Editing a minibinder against endonuclease YncB

The target is endonuclease YncB (thermonuclease family) from Ancylobacter.

Target sequence: MIRTAILLAALLASGTARAEIRVLDGDTIVVEHEHIRLVGFNAPETAHASCEAERRLGALAKARLTDLLLAACGPLDRAGASCMDLAREPRKDRYGRSLARLSLGGMDVAAILIGDRLAEPYVCPAGRCPRRLDWCRGKPGEAPP

Starting binder: MSAREKARRILSRLSPEDRERVLDLALAASEVGMSPAKVRTALRADLSPEDKRRFYAELVEEGGEELFEALKEEAERR

Folding the sequences together gives this model.
């Protein structure tokens, strides 16, 4: 009676592992209502780009991340919760975002986007972030050292 | 049909917003040396449902380096 109802509730909770994923830009996603900054890389800006070349590269990075997620997760409005491997850090950043390293099918997303020349390696120890790459210096697609 | 004519045909059938997106992504993809296959799937991810069907069919049937170069040229003419 009560034990049967508890077992059914546990099974139902297990069967509801679907989530909405939104891609805000090349290094930021929202899973349901959780804002996640993807760690290990920095993508070019879109809304706050310093030049048109940066804005276009940022749009491409966003589109590329979206494509990777669609391939791994199916439709993003009802993605399987296990399609992403999110290694979350224990603390949020100063803006309240979760920090997580993302892998899809065993592939590190940071490595993919860096290899596509749509991101730079980027680490913020103790919340202190180094200077961002200047995506506008020189020609687009030529990342400064 | 030449790649240039095909590019213009595709662009004329897109919404103005999606046309600008395609041209912007073609420039960015050229700048980073992205393969045409990656460009096609990335463009598909960001288009409206109707434009996805039209653009994907055209790109898959005749997609390749020449079509991508023609899209880049159209973007540069803006």

Nothing here has been tested in the laboratory: all structures and effects on binding are model predictions.

Round 1. Problem: Binder Met34, in a loop, packs on target Leu60 and Leu118, and Thr41, in helix 3, hydrogen-bonds to target Asp67; binder Glu20 and Tyr56 have no steady contact. What follows from Glu20Lys, Met34Tyr, Thr41Phe and Tyr56Phe? Solution: The predicted effect is strongly negative, and the starting design remains the running best. No reliable pose emerges. Phenylalanine cannot supply the hydrogen bond and tyrosine may crowd the leucines, but the edits cannot be judged separately.

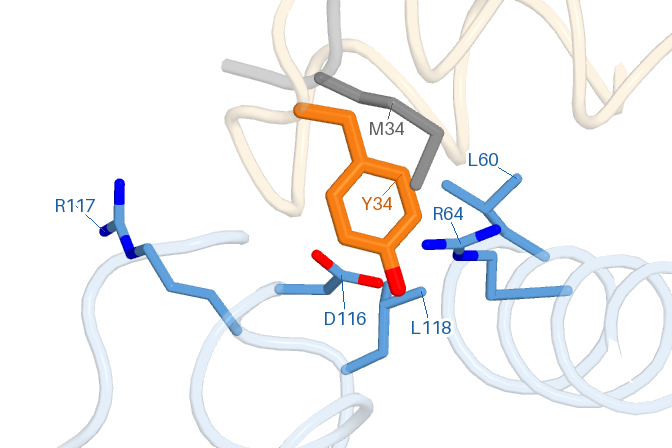
Met34Tyr overlaid on the earlier pose near target Leu60 and Leu118, with the old side chain gray, the new one orange and target residues blue. Here and below, any dashes link polar atoms that lie close in one sampled model; a bond that most other predictions lack is treated as absent in the text.

Round 2. Problem: In binder helix 2, Ala28 rests against target Arg56, Leu57 and Leu60, while Glu31 grazes target Leu57, Arg117 and Gly141. How do Ala28Lys and Glu31Asn fare? Solution: Computed binding goes down sharply, with no dependable placement. Lysine may be too long for this snug site, and it brings positive charge toward an arginine.

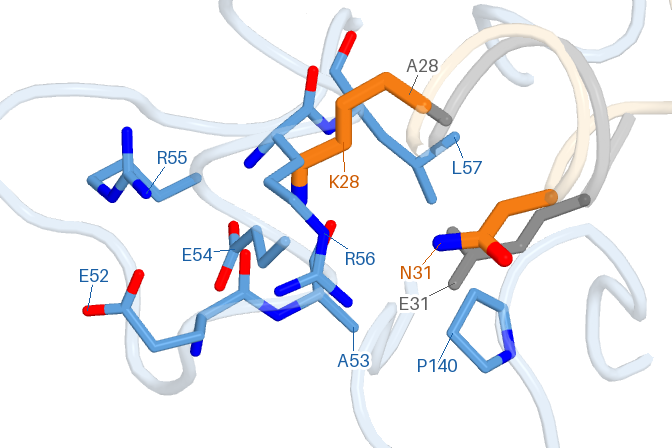
Ala28Lys and Glu31Asn overlaid on the earlier pose near target Arg56 and Leu57.

Round 3. Problem: Binder Leu25, in helix 2, packs on target Ala59 and Leu60. Binder Lys38, in helix 3, forms a salt bridge with target Asp116 and lies against the like-charged Arg64. What do Leu25Met, Ala28Ile, Glu31Met and Lys38Arg do together? Solution: The variant is far less likely to bind, by the model, and its position is uncertain. As with lysine, extra bulk at 28 could hold the helix off the target.

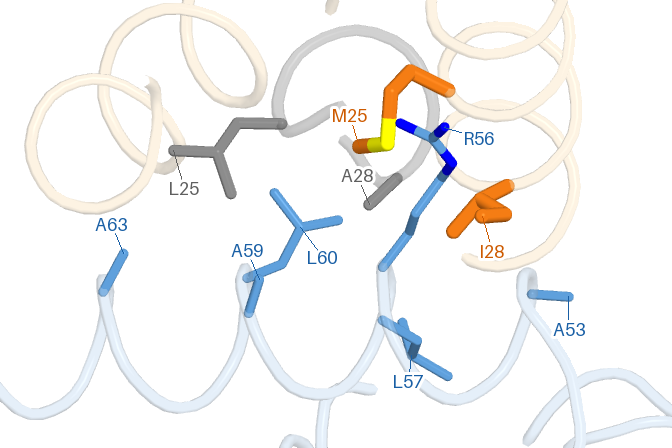
Ala28Ile and Leu25Met with target Arg56, Leu57, Ala59 and Leu60.

Round 4. Problem: Binder Ala45, in helix 3, touches target Thr66 and Asp67. What happens when Ala45Gly accompanies Lys38Asp, at the salt bridge to target Asp116? Solution: The pair is expected to reduce affinity greatly, and no convincing complex forms. Aspartate could repel Asp116, while glycine removes a packing methyl group and tends to loosen helices.

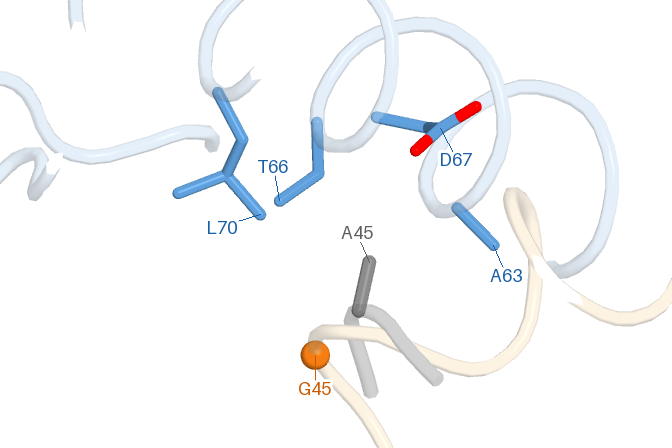
Ala45Gly overlaid on the earlier pose near target Thr66 and Asp67.

Round 5. Problem: Binder Asp24, in helix 2, pairs with target Arg55 and packs on Arg56; binder Pro49, in helix 4, has no steady partner. What of Asp24Glu, Ala28Asp, Lys38Val and Pro49Arg? Solution: Computed binding falls steeply, leaving the pose unresolved. Plausible costs are a charge at 28 pressed against the target's leucines and the loss of the lysine's salt bridge.

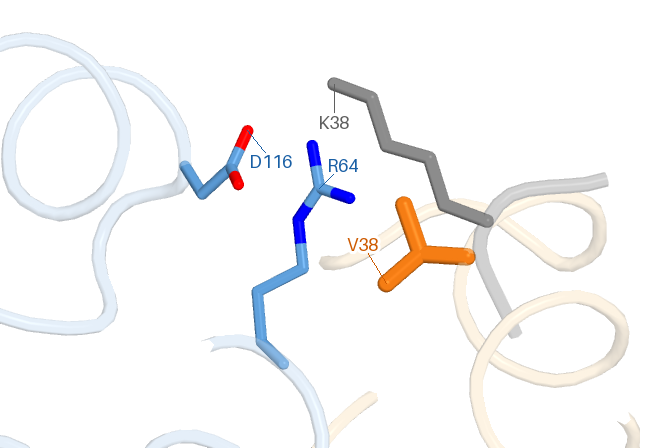
Lys38Val overlaid on the earlier pose beside target Arg64 and Asp116.

Round 6. Problem: Binder Val32, in helix 2, packs on target loop residues Arg117 and Leu118, and binder Met34 on target Leu60 and Leu118. How does the design respond to Val32Ser and Met34Ser? Solution: It is much less likely to bind, by the model, which cannot place it with confidence. Small polar serines probably leave this greasy patch poorly covered.

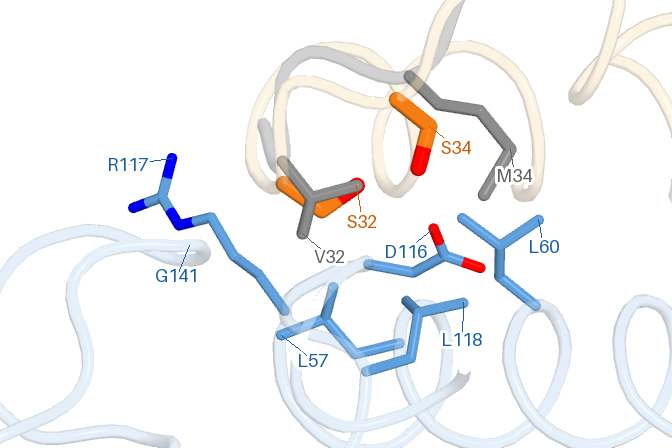
Val32Ser and Met34Ser overlaid on the earlier pose near target Leu60, Arg117 and Leu118.

Round 7. Problem: Binder Ala29, in helix 2, only brushes target Leu60. What comes of Ala29Leu, joined by Val32Ala, Lys38Phe and Ala45Lys at the contacts already described? Solution: The predicted effect is heavily negative, with no trustworthy pose. Lost packing at 32, the missing salt bridge, or crowding at 29 and 45 could each contribute.

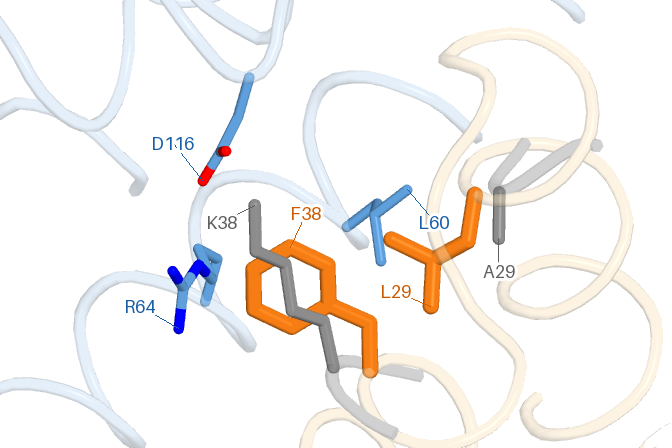
Lys38Phe and Ala29Leu overlaid on the earlier pose near target Leu60, Arg64 and Asp116.

Round 8. Problem: Binder Ala29 sits near target Leu60, and Ala45 against target Thr66 and Asp67. What do Ala29Thr and Ala45Ile bring? Solution: They are expected to reduce affinity severely, and the docking becomes unreliable. Both side chains branch close to the backbone, and at least one may lack room.

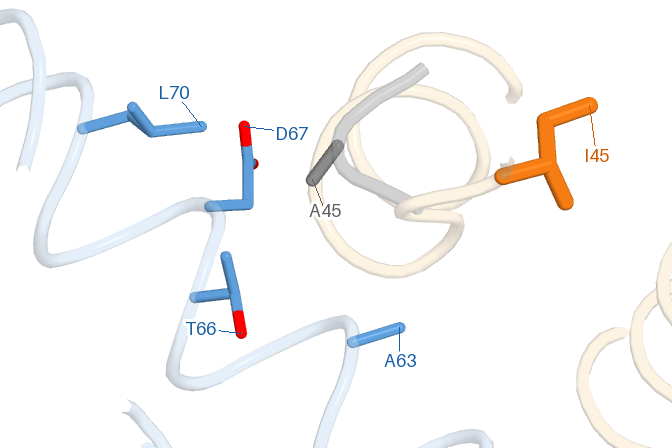
Ala45Ile overlaid on the earlier pose near target Thr66 and Asp67.

Round 9. Problem: Binder Ala42, in helix 3, packs on target Ala63. What does Ala42Ile do? Solution: Computed binding goes up greatly, and this becomes the running best. Isoleucine keeps Ala63 and also reaches target Leu60, Arg64 and Asp67. It appears to fill space that alanine leaves empty along the target helix, and as the only edit it earns the credit.

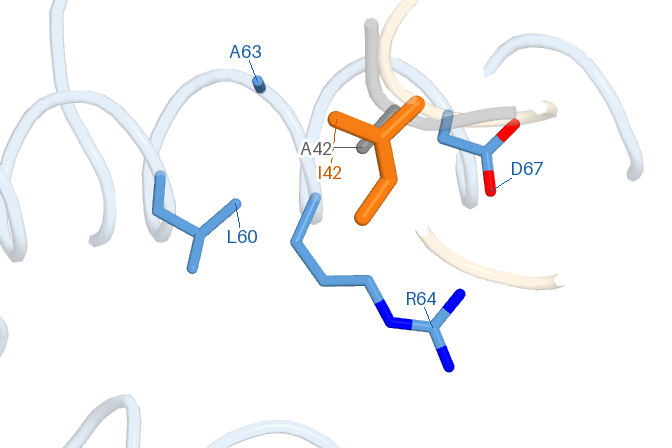
Ala42Ile against target Leu60, Ala63, Arg64 and Asp67.

Round 10. Problem: Binder Ala29 skims target Leu60, and Val32 meets target Arg117 and Leu118. With Ile42 in place, how do Ala29His and Val32Arg fare? Solution: The predicted effect is strongly negative, and no credible pose remains. Arginine at 32 may be repelled by Arg117, and histidine may crowd Leu60.

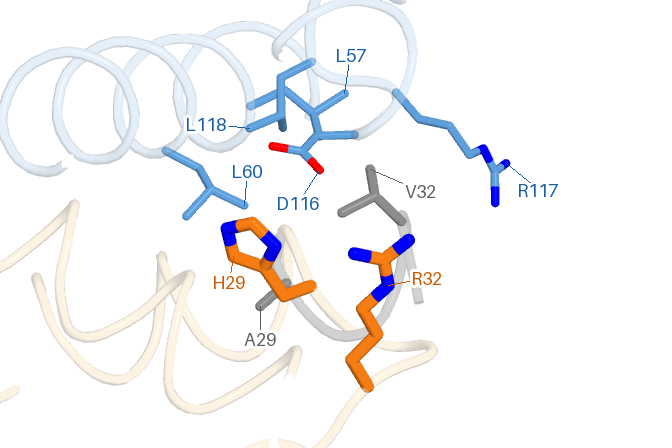
Val32Arg and Ala29His overlaid on the earlier pose near target Leu60, Arg117 and Leu118.

Round 11. Problem: Binder Thr41 hydrogen-bonds to target Asp67. What is the effect of Thr41Ser? Solution: Computed binding is essentially unchanged, so the running best stays. Serine makes the same bond, suggesting that threonine's methyl group adds little.

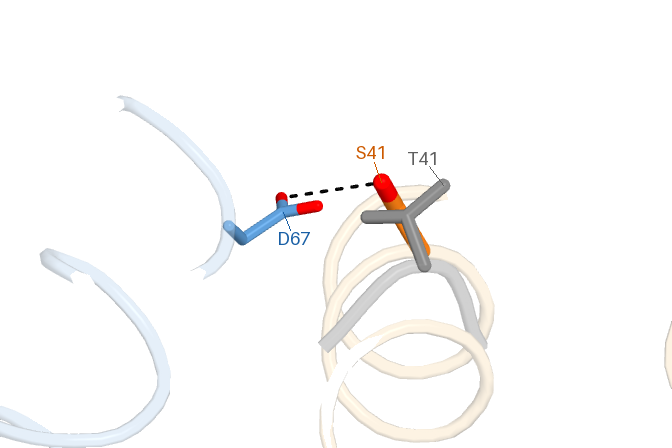
Thr41Ser beside target Asp67.

Round 12. Problem: Binder Asp46, in helix 3, packs on target Ala63, whereas binder Ala26 (helix 2) and Tyr56 (helix 4) have no steady contacts. What follows from Ala26Thr, Thr41Ser, Asp46Glu and Tyr56Gly? Solution: The set is expected to enhance affinity, and all four edits enter the running best. Ser41 keeps the hydrogen bond, Glu46 still touches Ala63, and Thr26 and Gly56 gain no partner. Binder Ala45 slips off target Asp67. These contacts do not explain the gain.

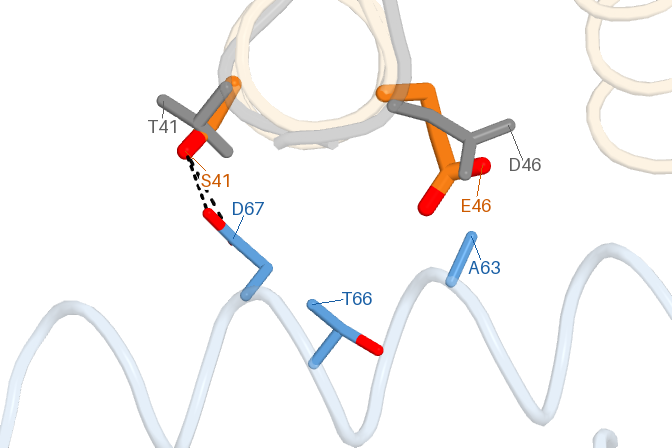
Asp46Glu and Thr41Ser with target Ala63, Thr66 and Asp67.

Round 13. Problem: Binder Pro49 and Phe55, both in helix 4, make no lasting contact with the target. What do Pro49Glu and Phe55His do? Solution: The design is more likely to bind, by the model, and becomes the running best. Neither new residue holds the target, but binder Ala45 regains target Asp67. The effect may be indirect, through the binder's own fold.

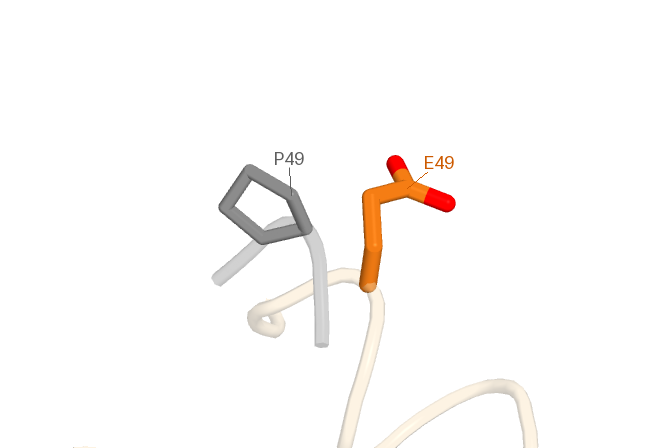
Pro49Glu, with no target residue near enough to be drawn.

Round 14. Problem: Binder Val32 packs on target Arg117 and Leu118, and Lys38 bridges to target Asp116. How do Val32Phe and Lys38Arg compare? Solution: Computed binding drops a long way. Arg38 preserves the lysine's contacts, and Phe32 adds target Leu57, Leu60 and Gly141. Yet binder Asp24 and Leu27 lose target Arg56, and Ala28 loses target Leu57. The ring may pry helix 2 away, so new contacts at one position can cost others.

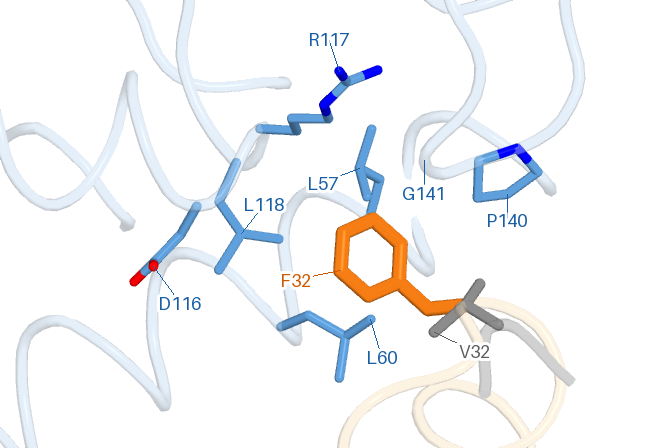
Val32Phe near target Leu57, Leu60, Arg117 and Leu118, with the old binder overlaid on the new pose.

Round 15. Problem: Binder Leu27, in helix 2, rests on target Arg56, and Ser41 hydrogen-bonds to target Asp67. What results from Leu27Met and Ser41Phe? Solution: They are expected to reduce affinity markedly. Met27 retains Arg56, but Phe41 only grazes Asp67, and binder Ala45 loses that residue. The missing hydroxyl is the likelier cause, consistent with rounds 1 and 11.

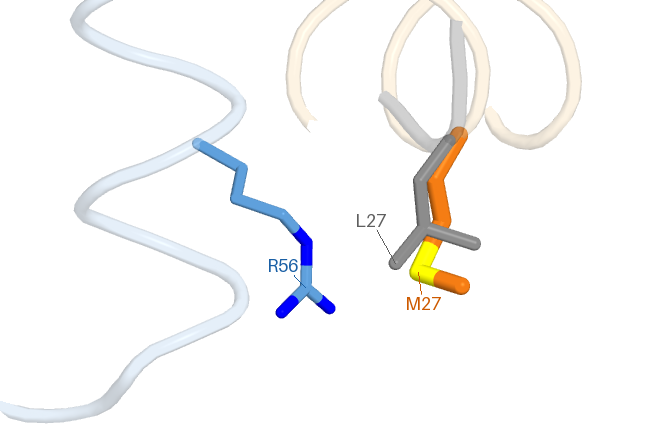
Leu27Met beside target Arg56.

Round 16. Problem: Binder Asp24 packs on target Arg56, while Glu31 now forms a salt bridge with that arginine and touches target Pro140. Binder Lys38 pairs with target Asp116, and Glu46 touches target Ala63. What about Asp24Glu, Glu31Ala, Lys38Arg and Glu46Trp? Solution: The predicted effect is very negative, and the pose shifts. Trp46 packs on target Lys62 and Ala63 and hydrogen-bonds to Thr66, and Arg38 switches to target Asp67. Meanwhile Glu24 makes only glancing contacts, the salt bridge at 31 disappears, binder Leu25 leaves target Ala59 and Leu60, and Ala28 leaves target Arg56. Helix 2's losses seemingly outweigh the gains.

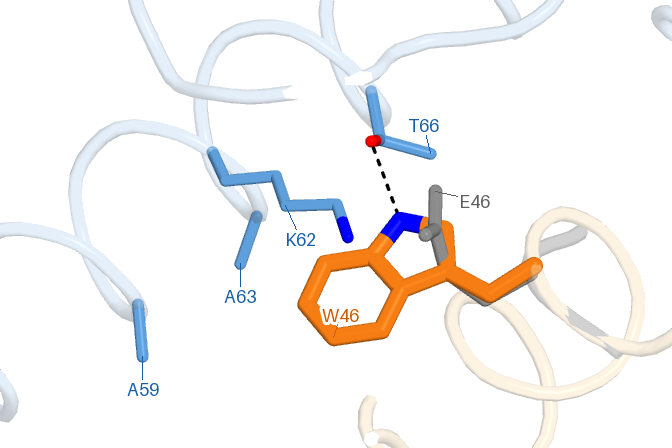
Glu46Trp near target Lys62, Ala63 and Thr66, with the old binder overlaid on the new pose.

Round 17. Problem: Binder Ile42 packs on target Leu60, Ala63, Arg64 and Asp67. What does Ile42Thr do? Solution: The design is less likely to bind, by the model. Threonine keeps Ala63 and Arg64 but loses Leu60 and Asp67, although binder Ala29 and Lys38 gain packing on target Leu60 and Asp116, respectively. Smaller and more polar, threonine probably fills the site less well.

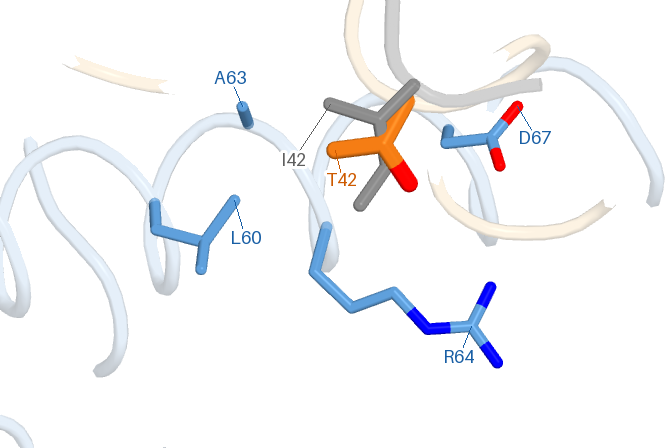
Ile42Thr with target Leu60, Ala63, Arg64 and Asp67.

The best design overall comes from round 13 and carries Ala26Thr, Thr41Ser, Ala42Ile, Asp46Glu, Pro49Glu, Phe55His and Tyr56Gly. Its interface is confidently modelled, and it is far more likely to bind than the start, by the model.

Final binder: MSAREKARRILSRLSPEDRERVLDLTLAASEVGMSPAKVRSILRAELSEEDKRRHGAELVEEGGEELFEALKEEAERR

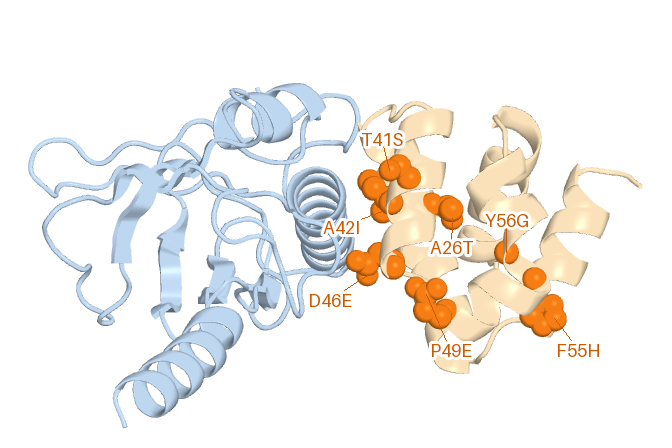
The whole final complex, with the target pale blue, the binder pale orange and side chains that differ from the start as orange spheres.

The predictions favor a binder whose helices 2 and 3 lie closely along the target's helical stretch from Arg56 to Asp67. The clearest preference is for a sizeable hydrophobic side chain, isoleucine, at binder position 42, covering target Leu60 and Ala63. At 41, serine and threonine serve equally as hydroxyl partners for target Asp67.

The other preferences rest on combined edits and are less certain. The predictions favor nonpolar binder Leu25, Val32 and Met34 over the target patch of Ala59, Leu60 and Leu118, with small alanines at 28, 29 and 45. Binder Asp24, Leu27 and Glu31 gather around target Arg56, Glu31 supplying the salt bridge, while binder Lys38 pairs with target Asp116. They argue against bulk or charge at the close-fitting alanines, against swapping Val32 for something much larger, smaller or charged, and against giving up the hydroxyl at 41 or the salt bridges.